# Substitutions in a nanobody against a bacterial DUF551 domain-containing protein

Target, a bacterial DUF551 domain-containing protein: MEWIKCISGQMPEDDERYKGKKVINVIATTNKGVVTKVQRIFNDYANIWYWGRICGGMRAWMPLPEPYKEKH

Starting nanobody, numbered sequentially along the chain: EVQLVESGGGQVETGGSLRLSCQASGSISSLKFVAWFRQRPGKEREFVATILIASGSTTYGSSVKGRFTISRDNAKSTVYLQMNSLKPEDTAVYYCYADTGKISSWGQGTQVTVSS

Folding the sequences together gives this model.
């Protein structure tokens, strides 16, 4: 998985894997370089998407990895 | 990067008024929208109001509609939240959020306390 820049048309809500979702969990890099799990949230009432973490901005994101699963 | 500074918070009696300001570090004409959210004690963050910068179109949360007004002053790079007829349940930390379509920012918040 590679980092995806947070620019118009490349946000989590623009990605086909999240079609129909109103809360999208991703890994993001803040403008200060901190890597964190964060929510990308749609507010139906205001018809806006926003980041759920109260901090500066996000410069890039990537999908969460698949959960660990035992193998046989 | 867009830096946001909220101000205008404080204590006020029930029925009173306050005006919050959200000043951006640059022209707000490049923003897609500015929104106010609030977080009441022990509650999740909730939507308060938003303004689309290009059109001036506004939207309000149901609990504040008719009492709060969001506006902007492009010359001062500032978005305002006029809060009238304040109630104790309006006590919260108020945050502004700005989005350019490319990047976004939260302010650090300003406390509003409404006493009965």
């Amino acid at each position: 998985m590679e980092w995806i820049k947070c620019i118009s048309g490349q946000m989590p809500e623009d990605d086909e894997r999240y079609k129909g979702k109103k809360v999208i969990n991703v890994i993001a890099t803040t403008n200060k370089g901190v890597v964190t799990k964060v929510q990308r949230i749609f507010n139906d009432y205001a018809n806006i998407w926003y980041w759920g973490r109260i901090c500066g901005g996000m410069r890039a994101w990537m999908p969460l990895p698949e959960p660990y699963k035992e193998k046989h | 990067e867009v830096q946001l500074v909220e101000s205008g918070g404080g204590q006020v009696e029930t029925g009173g008024s306050l005006r919050l300001s959200c000043q951006a570090s640059g022209s707000i004409s490049s923003l897609k929208f500015v929104a106010w959210f609030r977080q009441r004690p022990g509650k999740e963050r909730e939507f308060v109001a938003t303004i689309l910068i290009a059109s001036g179109s506004t939207t309000y949360g149901s609990s504040v509609k008719g009492r709060f007004t969001i506006s902007r002053d492009n010359a001062k790079s500032t978005v305002y939240l006029q809060m009238n007829s304040l109630k104790p349940e309006d006590t919260a930390v108020y945050y502004c959020y700005a989005d350019t379509g490319k990047i976004s920012s939260w302010g650090q918040g300003t406390q509003v306390t409404v006493s009965s």

No binding measurements were involved; every structure and outcome below is a prediction.

## 1. Gly101Leu

The Gly101Leu variant's predicted grip was about the same as that of the starting design, which served as the reference until bettered. Both residues at this CDR3 position formed a backbone-to-backbone hydrogen bond with target Ser8. Leucine also rested against Ser8, without evident benefit.

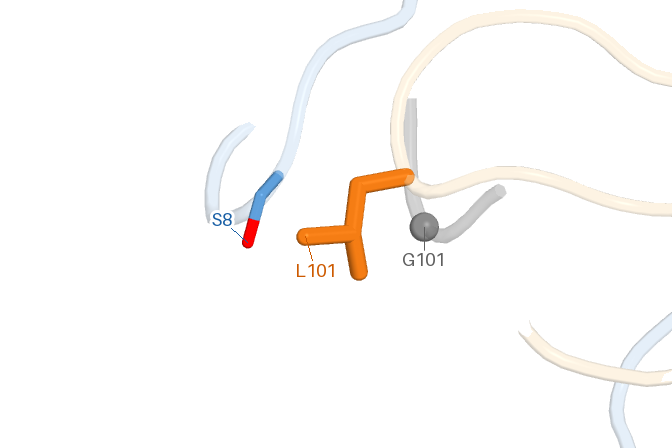
Gly101Leu beside target Ser8, with the old residue in gray, the new in orange and the target in blue. Throughout, dashed lines are the polar contacts of just the one model drawn; a bond that most other predictions lack is treated as absent in the text.

## 2. Ser105Pro

The computed binding outcome for Ser105Pro, compared with the reference, was neutral, and serine was retained. Either residue at this CDR3 position only grazed target Gly56 and Gly57. The local backbone apparently tolerated proline's rigid ring.

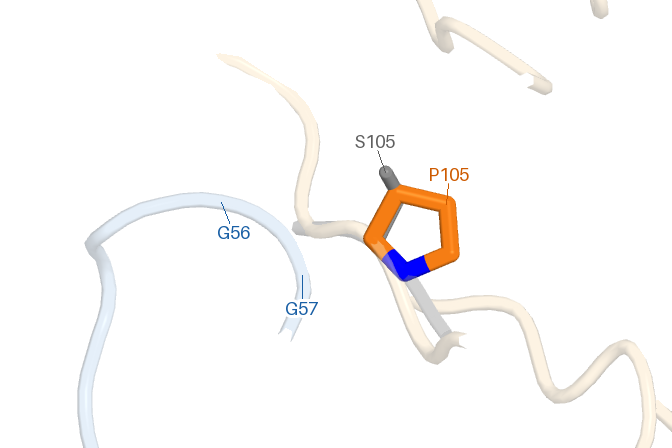
Ser105Pro beside target Gly56 and Gly57.

## 3. Tyr97Asn

Tyr97Asn underperformed the reference in predicted binding. In CDR3, Tyr97 had packed against target Tyr50 and hydrogen-bonded to the backbone of target Trp51. The variant could not be placed reliably on the target. Asparagine can form hydrogen bonds, but probably lacked the reach and aromatic surface to do either job.

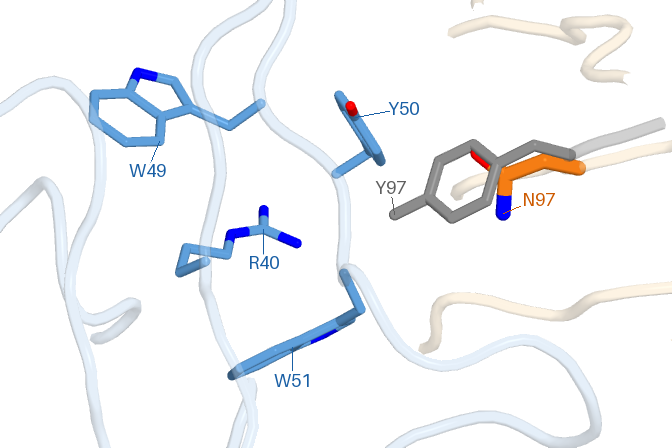
Tyr97Asn with target Arg40, Trp49, Tyr50 and Trp51.

## 4. Leu52Phe

The Leu52Phe variant's modelled grip was tighter than before, and it became the reference. Leu52, in CDR2, had made no consistent contact, whereas phenylalanine packed against target Ile48. Binder Phe33 already touched that residue, so the added ring probably buried more of its hydrophobic surface.

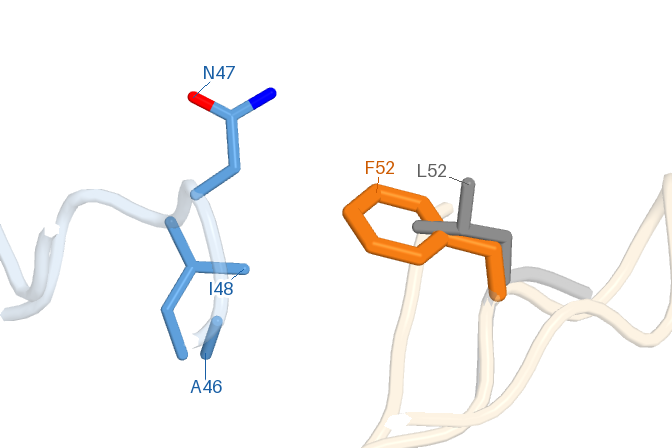
Leu52Phe with target Ala46, Asn47 and Ile48.

## 5. Phe33Trp

For Phe33Trp, the predicted result was a loss of binding relative to the reference. Tryptophan at this CDR1 position lay against target Ile48, as phenylalanine had, so the contacts did not explain the loss. The larger ring may have matched the local shape less well.

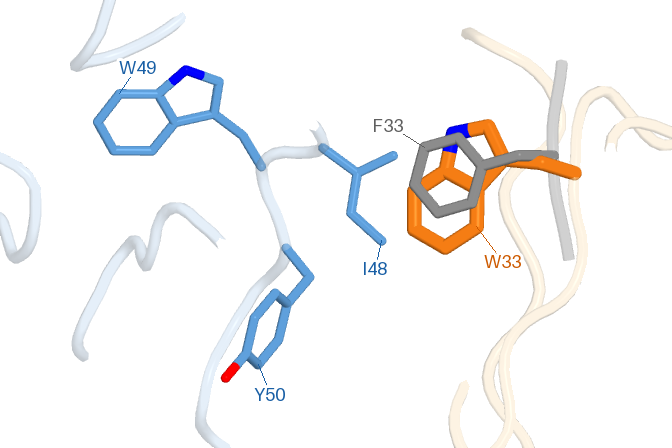
Phe33Trp with target Ile48, Trp49 and Tyr50.

## 6. Ser104Tyr

Ser104Tyr fell far below the reference in computed binding. In CDR3, Ser104 had lightly touched target Trp51, Gly56 and Gly57, and the variant yielded no dependable binding mode. A position so near the target's glycine-containing loop may have been unable to accommodate a phenol ring.

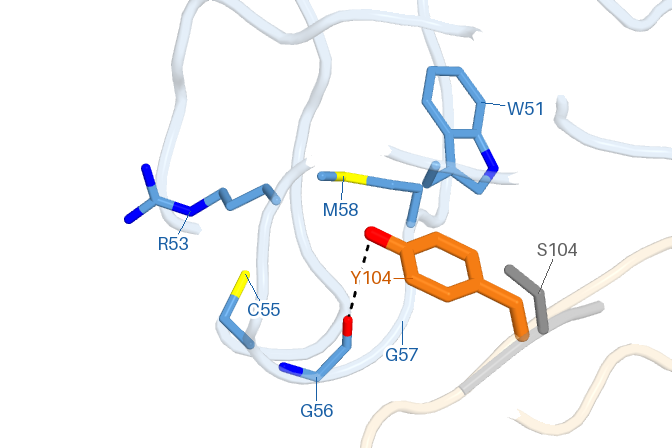
Ser104Tyr with target Trp51, Arg53 and Cys55 through Met58.

## 7. Thr50Tyr

The Thr50Tyr variant's predicted hold was far looser than the reference's. Binder Thr50, in CDR2, had sat against target Ala46; with tyrosine, the arrangement of the complex became uncertain. A compact side chain already spanned this gap, and a much longer one probably crowded it.

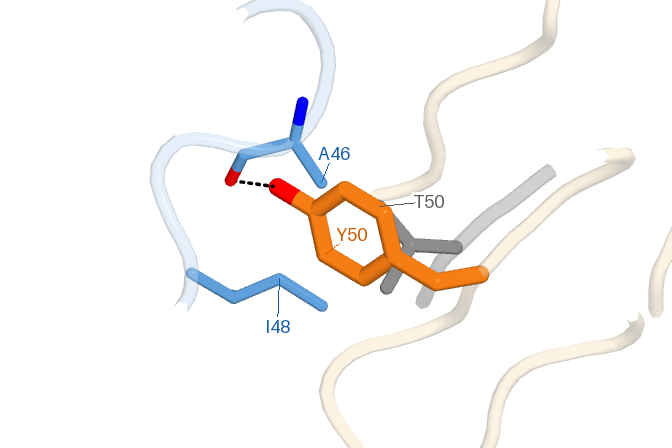
Thr50Tyr beside target Ala46 and Ile48.

## 8. Phe33Tyr

The modelled outcome for Phe33Tyr was a large loss of binding against the reference. Binder Phe33 had packed against target Ile48, but the variant had no reliable placement. Tyrosine adds only a hydroxyl, which may have been too bulky or too polar for this hydrophobic contact.

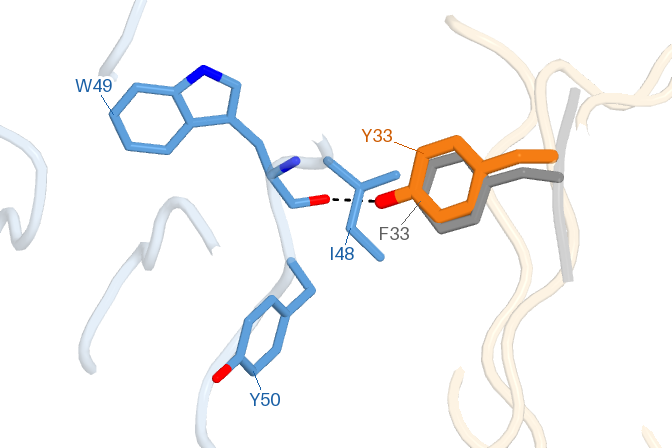
Phe33Tyr with target Ile48, Trp49 and Tyr50.

## 9. Phe52Trp

Phe52Trp roughly matched the reference in predicted binding, so phenylalanine stayed. Tryptophan preserved the CDR2 contact with target Ile48, and binder framework residue Phe37 gained one with the same isoleucine. Either aromatic side chain appeared sufficient here, with little return from extra surface.

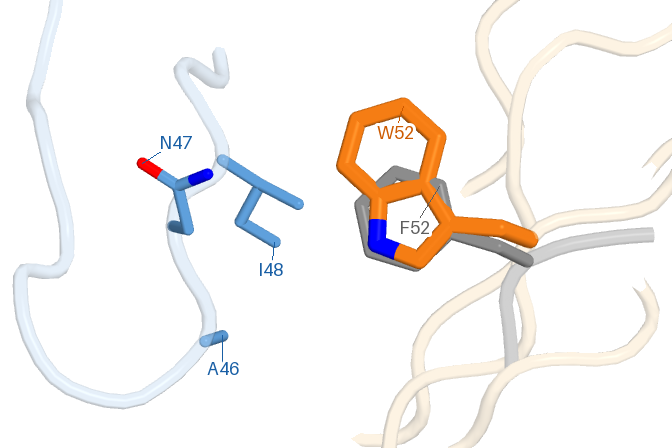
Phe52Trp with target Ala46, Asn47 and Ile48.

## 10. Tyr97Gly

The Tyr97Gly variant's computed grip was much looser than the reference's. Glycine removed both the ring that met target Tyr50 and the hydroxyl available to the backbone of target Trp51, and no well-defined complex emerged. Together with the asparagine result, this suggested that binder Tyr97 was an anchor.

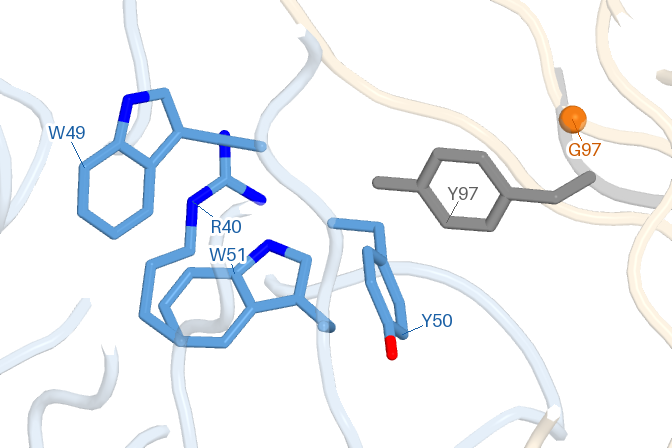
Tyr97Gly with target Arg40, Trp49, Tyr50 and Trp51.

## 11. Asp99Glu

For Asp99Glu, the predicted binding outcome was a gain, making this variant the reference. In CDR3, Asp99 had only brushed target Arg40 and Trp49, whereas glutamate formed a salt bridge with Arg40. The charge was unchanged, so the extra methylene probably helped by bringing the carboxylate within pairing distance.

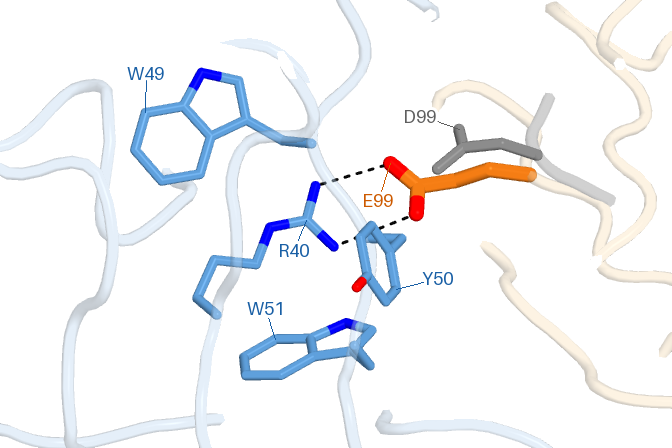
Asp99Glu with target Arg40, Trp49, Tyr50 and Trp51.

## 12. Glu99Tyr

Glu99Tyr underperformed the reference by a wide margin in modelled binding. It removed the carboxylate that paired with target Arg40, and the nanobody's position became uncertain. A bulky, neutral ring apparently could not replace a flexible acid.

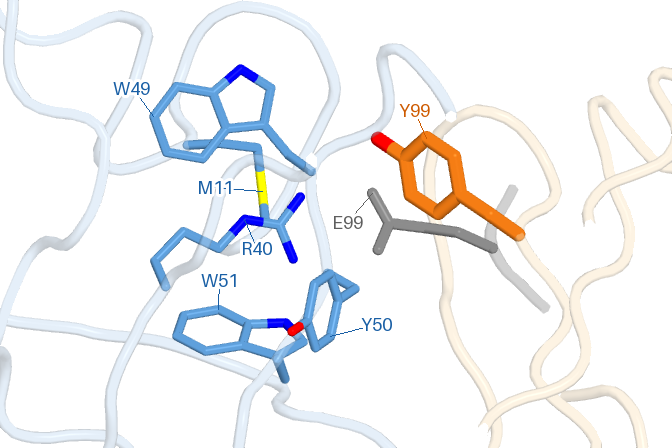
Glu99Tyr with target Met11, Arg40 and Trp49 through Trp51.

## 13. Phe33Gly

The Phe33Gly variant was predicted to hold the target far more loosely than the reference did. Glycine left this CDR1 position without a side chain to cover target Ile48, and no trustworthy placement was found. Lost packing was a likely cause, perhaps compounded by a more flexible loop.

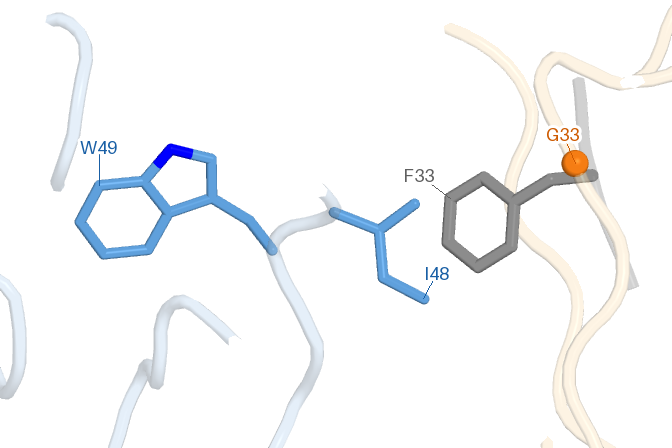
Phe33Gly beside target Ile48 and Trp49.

## 14. Lys102Gly

The computed outcome for Lys102Gly was a gain in binding, and the variant became the reference. In CDR3, Lys102 had packed against target Ile7, while glycine made only glancing contacts with target Cys6, Ile7, Ser8, Met11 and Met58. These did not clearly explain the gain. Shedding a long, charged side chain or freeing the backbone may have let the loop settle better.

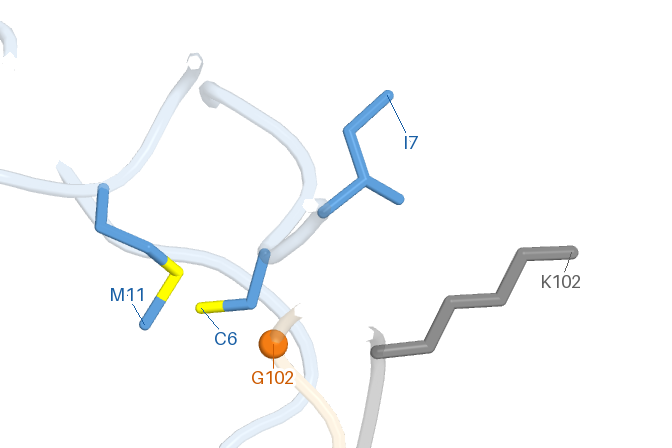
Lys102Gly with target Cys6, Ile7 and Met11.

## 15. Ser104Ala

Ser104Ala ranked far below the reference in predicted binding. Serine had skimmed target Asn31, Trp51 and Gly56 through Met58. Alanine packed against Trp51 and formed a backbone hydrogen bond with Gly57, but binder framework residue Trp106 lost its backbone bond to target Cys55. Since both tyrosine and alanine fared poorly, serine's combination of small size and polarity may have kept this segment aligned.

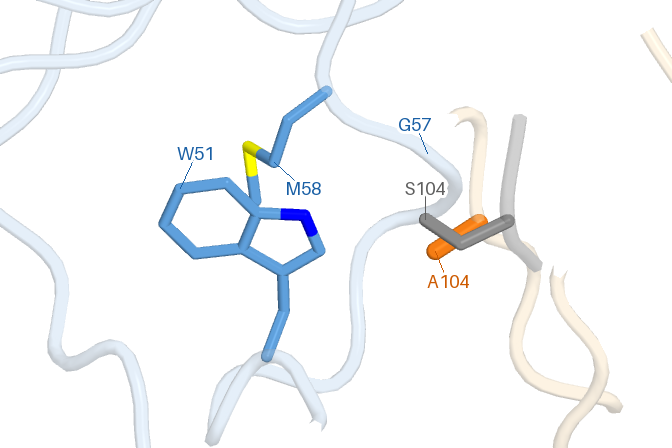
Ser104Ala with target Trp51, Gly57 and Met58.

## 16. Phe33Leu

The Phe33Leu variant's modelled grip was far weaker than the reference's. Leucine still met target Ile48, so the contacts alone did not account for the drop. All four replacements at this CDR1 position suggested a need for phenylalanine's particular size and flat, nonpolar shape.

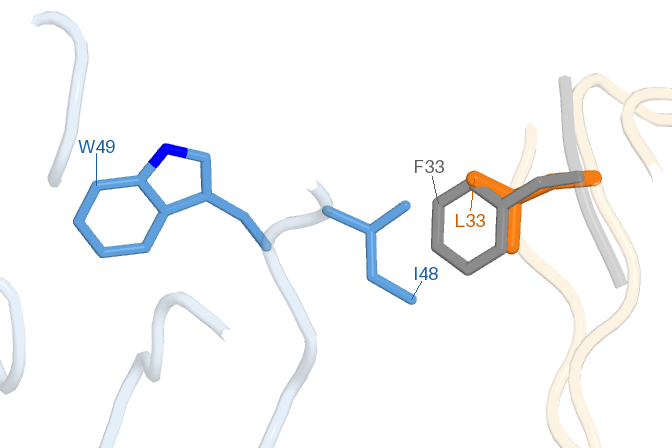
Phe33Leu beside target Ile48 and Trp49.

## 17. Ser105Phe

For Ser105Phe, the predicted result was a large loss of binding relative to the reference. Serine had lightly touched target Cys55, Gly56 and Gly57, whereas phenylalanine grazed only Gly56. Binder Ser104 gained a hydrogen bond to the backbone of target Met58, but binder Trp106 lost its backbone bond to Cys55. Unlike compact proline, the bulky ring may have displaced this end of CDR3.

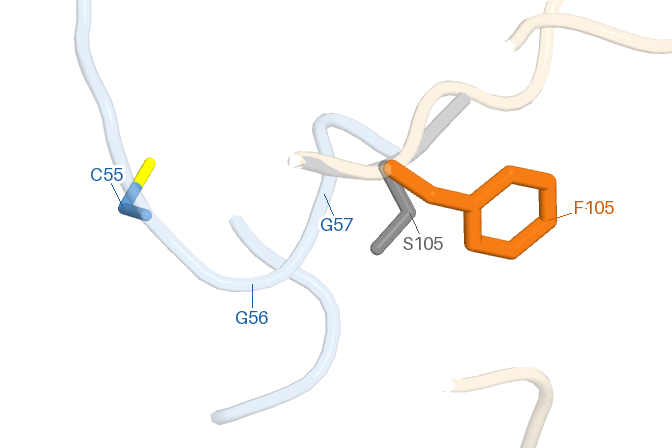
Ser105Phe with target Cys55, Gly56 and Gly57.

## The final design and what the target favors

The best design carried Leu52Phe, Asp99Glu and Lys102Gly. It was predicted to bind far better than the starting nanobody, and its interface was modelled with confidence.

Final sequence: EVQLVESGGGQVETGGSLRLSCQASGSISSLKFVAWFRQRPGKEREFVATIFIASGSTTYGSSVKGRFTISRDNAKSTVYLQMNSLKPEDTAVYYCYAETGGISSWGQGTQVTVSS

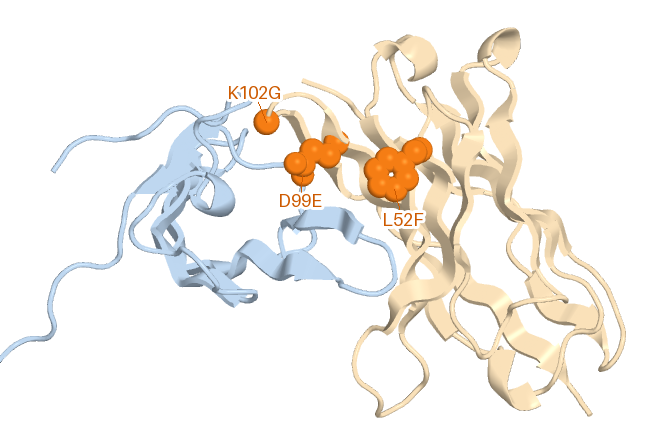
The final complex, with the target in pale blue, the binder in pale orange and the substituted positions as orange spheres.

The predictions favored a largely aromatic binder surface over target Tyr45 through Ile54. Binder Phe33 and Phe52 covered target Ile48, while binder Phe37, Tyr97 and Trp106 met target Tyr50. On either side, binder Phe47 and Thr59 lay against target Tyr45, and binder Arg45, Tyr95 and Trp106 against target Ile54. Arg45, Tyr97 and Trp106 also hydrogen-bonded to the target backbone. Of these positions, only 33, 52 and 97 were varied, so the importance of the others was inferred from contacts.

The preferred binder residues were phenylalanine at 33, phenylalanine or tryptophan at 52, tyrosine at 97 and glutamate at 99, which reached target Arg40 despite the nearby like charge of target Glu13. Small residues were favored elsewhere: threonine at 50, glycine at 102, serine at 104 and serine or proline at 105. The predictions argued against replacing Phe33 or Tyr97, losing the acid at 99, and placing aromatic rings at 50, 104 or 105. They also disfavored new contacts that came at the expense of the backbone bond between binder Trp106 and target Cys55.